Changing a nanobody against shikimate kinase, residue by residue

The target is shikimate kinase from Clostridium botulinum: MENIVLIGMPLSGKSTLGRELSKILKYDLIDTDTLIEEMEDKSIKEIFKIYGEDYFREKELKIINKLKKESNKVISTGGGLPIYNKNIYELKKIGFTVYLKVPLEELIKRMVKKEYDTRPLLKNNDTKFLEEMYKNRIEIYEKAHTIICNTNYKESLITIVRTYKKWKGI

The starting binder is a nanobody, numbered sequentially like the target: QLQLVESGGGLVQAGGSMRLSCAASGSISYSYMGWHRQAPGKQRELVAAINGDKTRYDDSVKGRFTISRDNTKNTVYLQMNSLKVEDTAVYYCARADPLEPRYAYWGQGTQVTVSS

Here is the predicted structure of the unmutated complex.
């Protein structure tokens, strides 16, 4: 199967790079969170609110099974999809899996730019908890076929295309 | 929207034990959960975290504190043994936001006071 799978934290650039890779490779783009929203006829927030996290993680498993039949796709995954249910290993069978790594400091900067977002019960400094959660996710994301430090969008694109072609044996 | 309620704090003598509980209003099966503490005049610090089967502890509590959870009760526990006066703090339960894990939900805290 000839697919590219993008994994990483939210705001790591998966959607943006996914669209550009889709254009360059002439592959269709699949966004797993969008696909779940279409299947459920509800936003991700509504799904969590109405049915809870266990239900959403189960839908992610159904998406994995659907993706096993795909070819010539760029697959942008939700941040949690690779983390749970050993899905990282299934993703690596589905396609060339690329971790879009953004340093925690940069992710925090992106968070500050959206600081007028309301969050329930957010108080004081939660940076340490975020740091530990990031470390735990890093261990799983680093099981990808390749890791791209996504601090320069254009360089990331070039590198992904080059490494994908090498992976395919071209 | 998700609510976290800590309980089990109070006064305890040095060398003693105490268990804190954090009851969540919804499922925590897939959640990153943690215990933090804030001593007077100090910044809040991570004490212990749990995600799936993986646990992590601050070096100052390693071997004395144990984080655990009961998914059927949607509750996270912190078992604190061999308590020291420097463990005196307000203890907070936290859960990473499942949609935007750069944010967390926090409880109101429970006071733990260790007397010598």
């Amino acid at each position: 199967m000839e697919n590219i799978v993008l994994i990483g934290m939210p705001l790591s650039g998966k959607s943006t790079l996914g669209r550009e890779l889709s254009k360059i490779l002439k592959y269709d783009l699949i966004d797993t969170d969008t696909l779940i929203e279409e299947m459920e006829d509800k936003s991700i927030k509504e799904i969590f609110k109405i049915y809870g996290e266990d239900y959403f993680r189960e839908k992610e498993l159904k998406i994995i099974n659907k993706l096993k039949k795909e070819s010539n796709k760029v697959i942008s995954t939700g941040g949690g999809l690779p983390i749970y249910n050993k899905n990282i290993y299934e993703l690596k069978k589905i396609g060339f899996t690329v971790y879009l790594k953004v340093p925690l400091e940069e992710l925090i900067k992106r968070m500050v730019k959206k600081e007028y977002d309301t969050r329930p019960l957010l108080k004081n400094n939660d940076t340490k908890f975020l740091e530990e959660m990031y470390k735990n996710r890093i261990e799983i994301y680093e099981k990808a076929h390749t890791i791209i430090c996504n601090t320069n969008y254009k360089e990331s694109l070039i590198t992904i295309v080059r490494t994908y072609k090498k992976w395919k044996g071209i | 929207q998700l609510q976290l309620v800590e309980s089990g704090g109070g006064l305890v003598q040095a060398g003693g034990s105490m268990r804190l509980s954090c009851a969540a209003s919804g499922s925590i099966s897939y959640s990153y959960m943690g215990w933090h503490r804030q001593a007077p005049g100090k910044q809040r610090e991570l004490v212990a975290a749990i995600n799936g089967d993986k646990t992590r502890y601050d070096d100052s509590v390693k071997g004395r504190f144990t984080i655990s959870r009961d998914n059927t009760k949607n509750t996270v526990y912190l078992q604190m043994n061999s308590l020291k006066v420097e463990d005196t703090a307000v203890y907070y339960c936290a859960r990473a936001d499942p949609l935007e894990p750069r944010y967390a939900y926090w409880g109101q805290g429970t006071q733990v006071t260790v007397s010598s």

All structures and outcomes here are computed rather than measured, so read every effect on binding as a prediction.

Problem: What happens on changing the binder's serine 29 to histidine, in the CDR1 loop?

Solution: The design ranks about the same. The starting binder has no reliable placement on the target, and His29 only grazes the target's Asp54, which seems too little to matter. The start remains the working design.

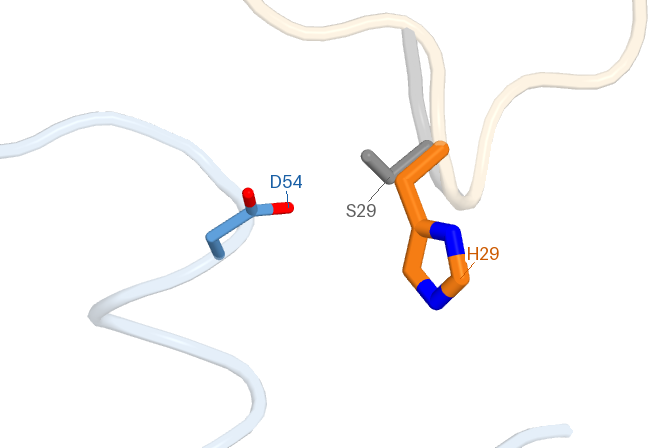
Serine 29 to histidine near Asp54, with the old side chain gray, the new one orange and target residues blue. Only one of the repeated predictions is pictured each time, with dashes for its possible hydrogen bonds; some don't hold up in repeat predictions, and the text doesn't count them.

Problem: How does the binder fare with tyrosine 103 to glutamate, in CDR3?

Solution: It ranks lower, so Tyr103 stays. An aromatic ring gives way to a negative charge, but neither version is placed reliably enough for contacts to explain the result.

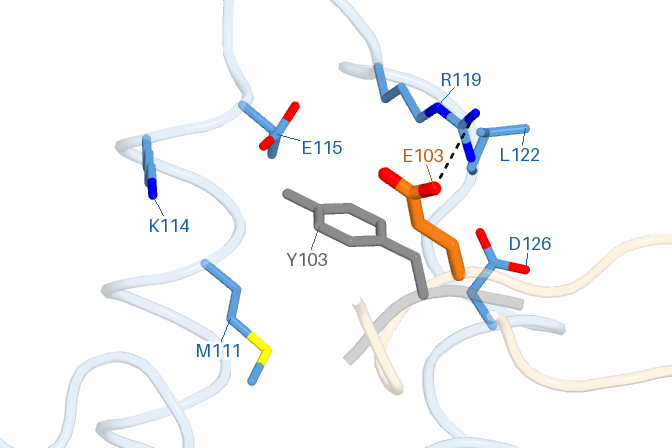
Tyrosine 103 to glutamate, with target residues including Lys114, Glu115 and Arg119.

Problem: What follows from changing proline 98 to lysine, also in CDR3?

Solution: The calculation disfavors it, and Pro98 stays. Proline restrains a loop while lysine is flexible and charged, but with no dependable pose before or after, the cause is uncertain.

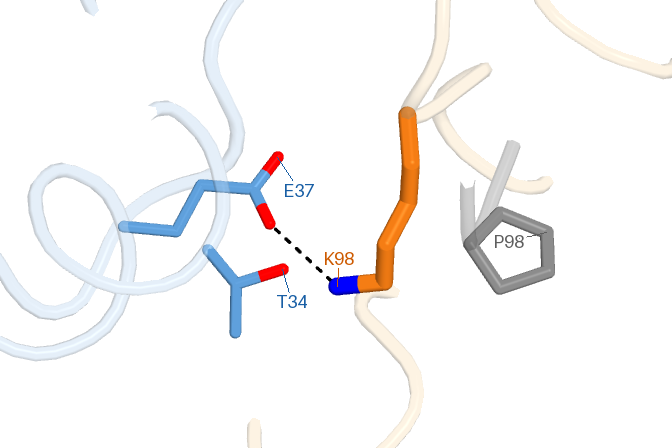
Proline 98 to lysine near target Thr34 and Glu37, with the old binder laid onto the new pose.

Problem: What about proline 101 to leucine, further along that loop?

Solution: The modelled interface improves. The previously unsettled binder now rests Leu101 against the target's Pro10, Met111 and Met133. These form a nonpolar patch, where a branched hydrocarbon side chain plausibly serves as an anchor. Leu101 enters the working design.

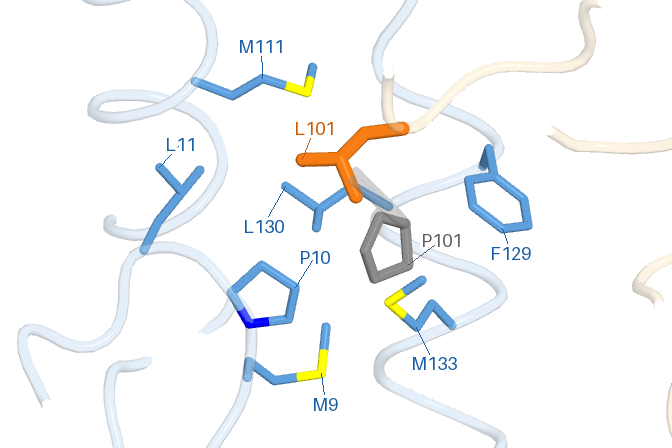
Proline 101 to leucine among target residues including Pro10, Met111 and Met133.

Problem: With Leu101 in place, what does serine 29 to arginine do in CDR1?

Solution: Predicted affinity rises, and Arg29 is carried forward. Like serine, it only brushes the target's Asp54, and the binder's Tyr32 loses its packing against target Glu132. The contacts thus offer little explanation, though a positive charge near an acidic residue may help.

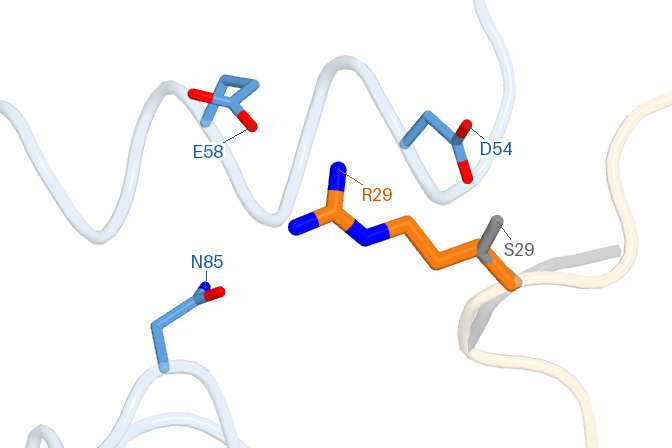
Serine 29 to arginine beside target Asp54, Glu58 and Asn85.

Problem: How does arginine 29 to lysine compare?

Solution: The ranking is essentially unchanged, and Arg29 stays. Both side chains are long and positive, and both skim the target's Asp54, so arginine's particular shape appears unnecessary here.

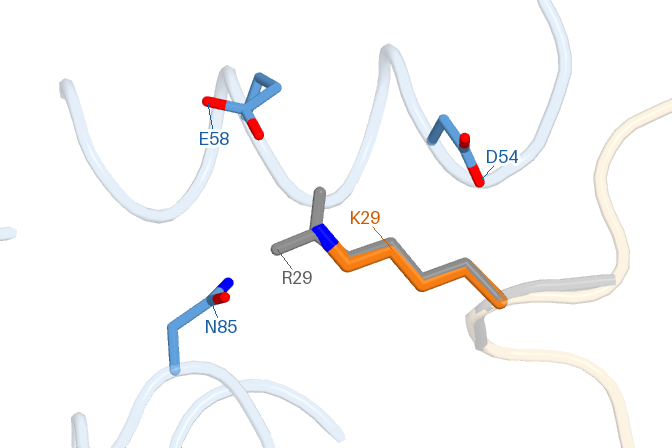
Arginine 29 to lysine beside target Asp54, Glu58 and Asn85.

Problem: What is the effect of arginine 102 to tryptophan, in CDR3?

Solution: The design ranks far lower. Arg102 lies near the like charge of target Arg119, whereas Trp102 nestles against the target's Met9, Pro10, Leu11, Leu107, Met111 and Leu130. That looks attractive locally, but the whole binder shifts. Its Tyr32 gains packing with target Glu132, and its His36 and Leu46 with Phe129, while its Lys54, Arg56 and Ala96 lose their packing against target Asn136, Lys135 and Phe129, respectively. Accommodating the large ring probably costs more than it returns. Arg102 stays.

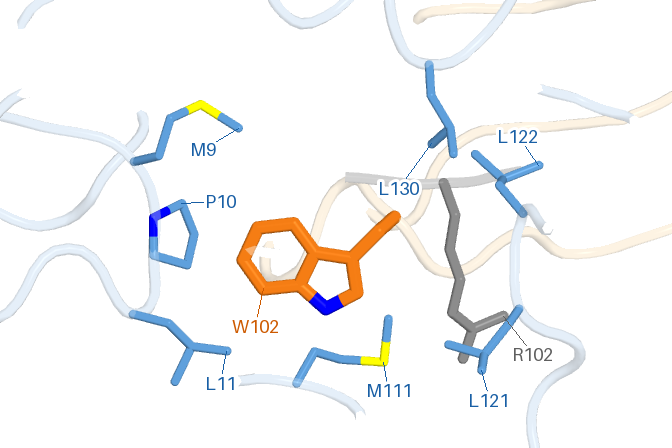
Arginine 102 to tryptophan near target Met9, Pro10, Leu11, Met111 and Leu130, with the old binder laid onto the new pose.

Problem: In CDR2, what comes of changing glycine 52 to leucine?

Solution: Predicted affinity rises sharply. Glycine makes no lasting contact, but Leu52 lies against the target's Tyr84, and the binder's Tyr32 regains its packing with target Glu132. Leucine likely fills empty space beside the aromatic ring with a compatible nonpolar surface. It joins Arg29 and Leu101 in the working design.

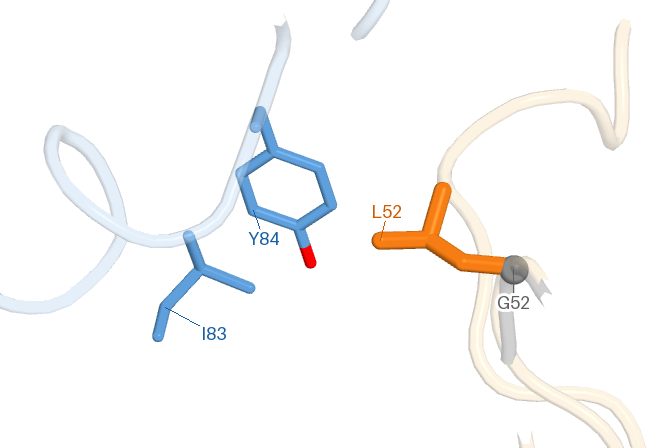
Glycine 52 to leucine next to target Ile83 and Tyr84.

Problem: How does the design respond to tyrosine 32 to aspartate, in CDR1?

Solution: The modelled interface deteriorates badly. Tyr32 spans the target's Phe129, Glu132, Met133 and Asn136, while Asp32 reaches only Phe129. The binder's Tyr103 also loses its hydrogen bond and packing with Glu132. New contacts from binder Arg44 to target Asn125, and from binder Leu46 and Arg56 to Glu132, do not compensate. A short acid seems poorly suited to a helix face that is partly nonpolar and already carries a negative charge. Tyr32 stays.

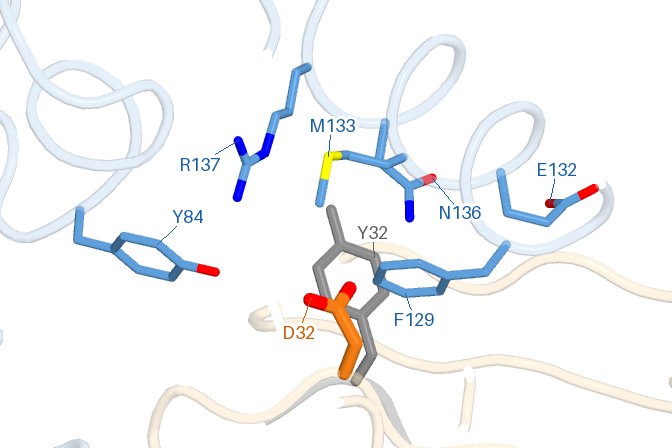
Tyrosine 32 to aspartate, with target residues including Phe129, Glu132, Met133 and Asn136.

Problem: Where does glutamate 100 to aspartate, in CDR3, leave the design?

Solution: It ranks about level, and Glu100 stays. Glutamate has only glancing contact with target Met111, and aspartate with Met111 and Glu115. Shortening a side chain so loosely engaged apparently matters little.

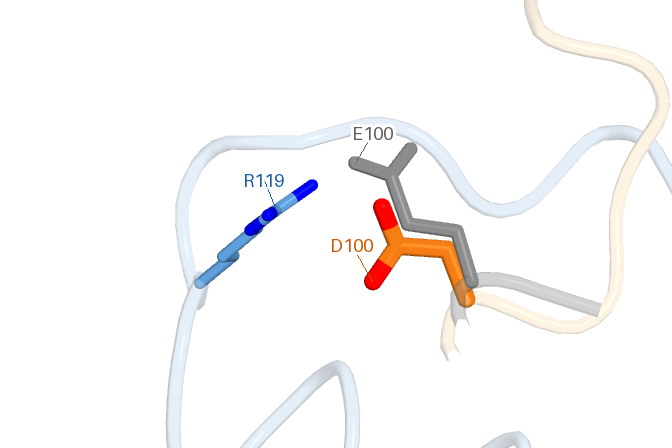
Glutamate 100 to aspartate, shown with target Arg119.

Problem: What does serine 27 to isoleucine do, in CDR1?

Solution: Predicted affinity falls. Ser27 forms a hydrogen bond with the target's Asp54, whereas isoleucine merely presses against it. Offering a carboxylate hydrocarbon in place of a hydroxyl is probably a poor exchange, and Ser27 stays.

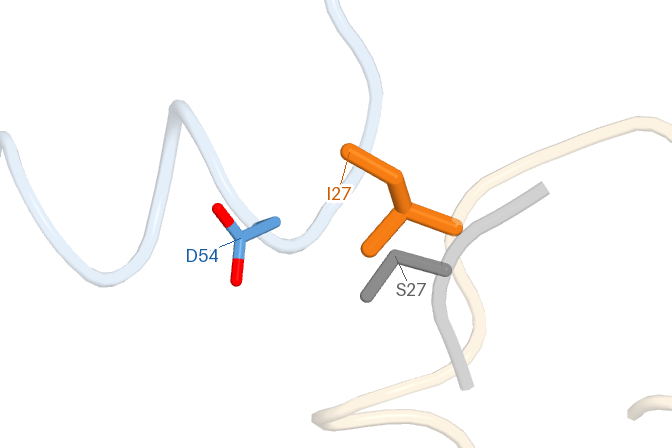
Serine 27 to isoleucine beside target Asp54.

Problem: How is arginine 56 to serine, in CDR2, received?

Solution: It is disfavored by the calculation. Arg56 lies along the target's Lys135 and hydrogen-bonds to that residue's backbone and to Asn136. Ser56 bonds to target Glu132 instead. The binder's Leu101 gains packing with target Leu11 and Phe129, but its Tyr32 loses packing with Glu132. Serine appears unable to replace arginine's far-reaching hydrogen bonds, so Arg56 stays.

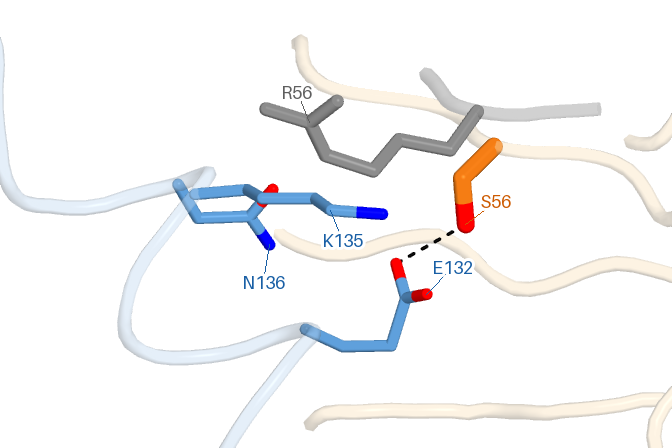
Arginine 56 to serine near target Glu132, Lys135 and Asn136.

Problem: Back in CDR1, what results from tyrosine 32 to phenylalanine?

Solution: The design ranks lower, and Tyr32 stays. The ring still covers the target's Phe129, Glu132, Met133 and Asn136. However, the binder's Arg56 loses its hydrogen bonds to the Lys135 backbone and Asn136, and now sits near the positive charge of that target lysine. The tyrosine hydroxyl may therefore matter indirectly, by influencing how neighboring side chains settle.

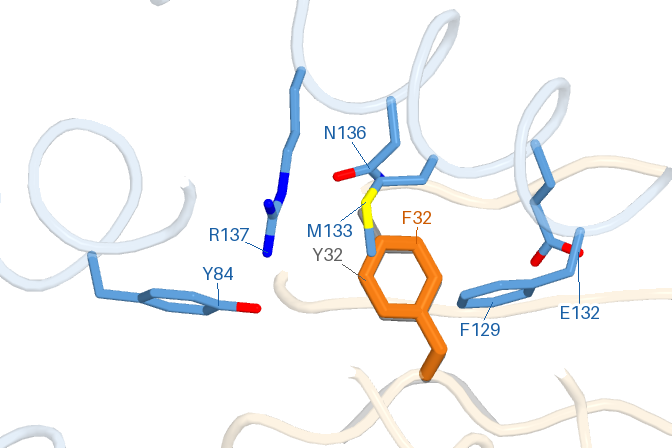
Tyrosine 32 to phenylalanine, with target residues including Phe129, Glu132, Met133 and Asn136.

Problem: What happens with proline 98 to asparagine, in CDR3?

Solution: Predicted affinity holds roughly steady. Proline rests against the target's Phe48, while asparagine hydrogen-bonds to target Glu53. The polar contact seems to offset the loss of the nonpolar one, and the working design keeps Pro98.

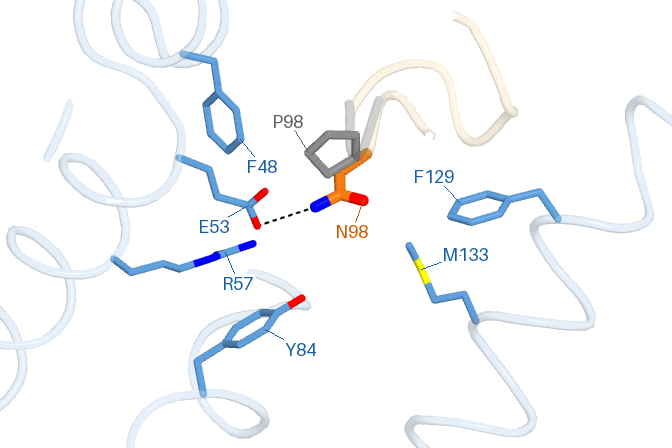
Proline 98 to asparagine, with target residues including Phe48 and Glu53.

Problem: How does serine 27 to tyrosine fare in CDR1?

Solution: The calculation strongly disfavors it. Tyr27 leans on the target's Asp54 without serine's hydrogen bond. Tyrosine has a hydroxyl too, but presumably holds it too far out. As with isoleucine, bulk is no substitute for that bond in the model, and Ser27 stays.

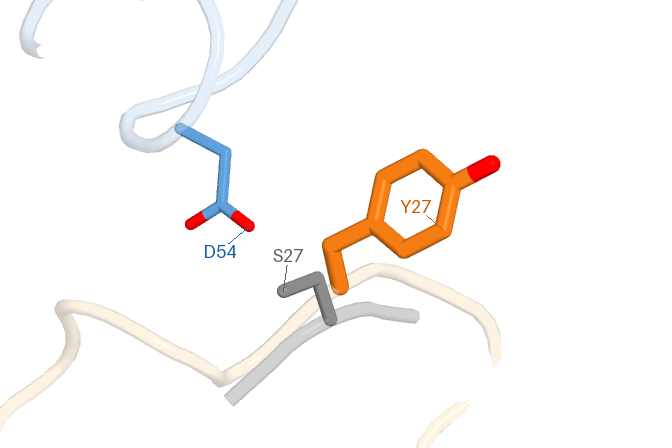
Serine 27 to tyrosine beside target Asp54.

Problem: What does a charge reversal in CDR2, arginine 56 to glutamate, bring?

Solution: The modelled interface deteriorates. Glu56 forms a salt bridge with target Lys135, but gives up arginine's packing there and its hydrogen bonds to the Lys135 backbone and Asn136. The binder's Tyr32 gains hydrogen bonds to target Asn136 and Arg137 while losing its packing with Glu132. As with serine, the new polar contacts seem worth less than the old arrangement. Arg56 stays.

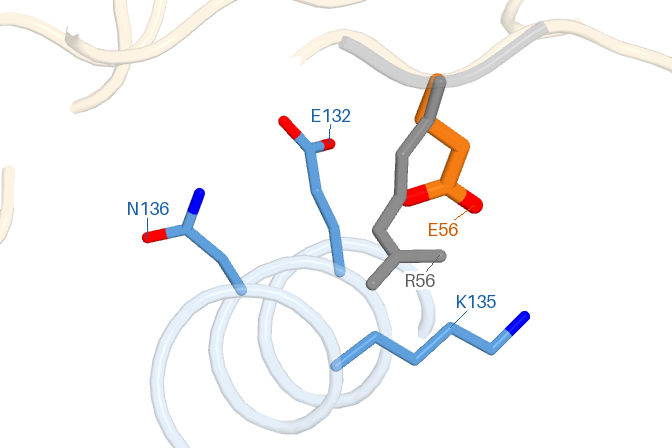
Arginine 56 to glutamate near target Glu132, Lys135 and Asn136.

Problem: What is the effect of tyrosine 30 to phenylalanine, in CDR1?

Solution: The calculation has no clear preference, and Tyr30 stays. Either ring sits against the target's Glu53, Asp54, Arg57 and Tyr84, with a backbone hydrogen bond to Tyr84. Only the hydrogen bond to target Asn85 disappears, suggesting that the hydroxyl adds little here.

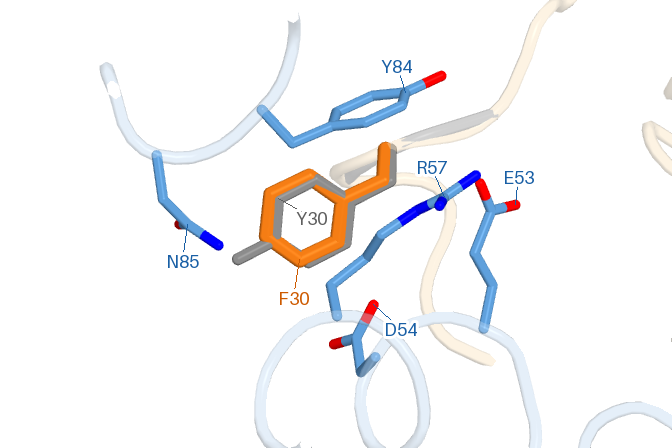
Tyrosine 30 to phenylalanine among target Glu53, Asp54, Arg57, Tyr84 and Asn85.

The best design overall combines serine 29 to arginine, glycine 52 to leucine and proline 101 to leucine. It ranks far higher than the start and has a confidently predicted interface.

Its sequence is: QLQLVESGGGLVQAGGSMRLSCAASGSIRYSYMGWHRQAPGKQRELVAAINLDKTRYDDSVKGRFTISRDNTKNTVYLQMNSLKVEDTAVYYCARADPLELRYAYWGQGTQVTVSS

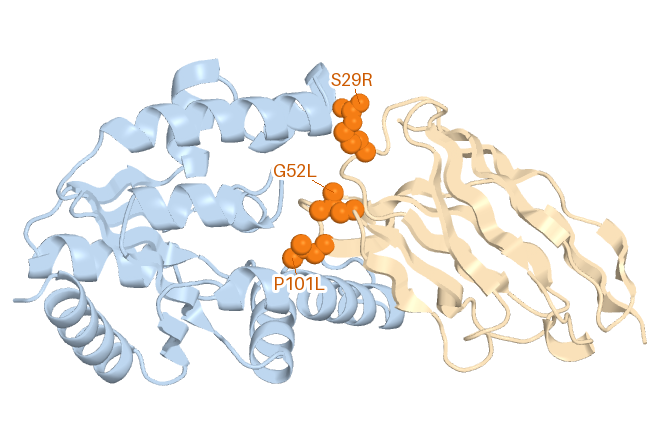
The final complex, with the target pale blue, the binder pale orange and the side chains that differ from the start as orange spheres.

Against this target, the predictions favor nonpolar side chains at binder positions 101 and 52, where leucines meet the target's Pro10 and Met133, and its Tyr84, respectively. Aromatic rings carry much of the remaining interface. The binder's Tyr32 and Tyr103 cover the target helix around Phe129 and Glu132, and its Tyr30 lies by target Arg57 and Tyr84. Phenylalanine serves about equally at 30, but tyrosine is preferred at 32. The binder's Pro98 and Leu99 add packing around target Phe48.

Among polar contacts, the predictions favor a small hydrogen-bond donor at binder position 27 and a positive residue at 29, both facing target Asp54, with which Arg29 forms a salt bridge in the final model. They also favor arginine at 56, reaching the target's Lys135 backbone and Asn136. They disfavor bulk at binder position 27, serine at 56, acids at 32 or 56, and tryptophan at 102, whose extra local packing comes with a shift of the whole binder.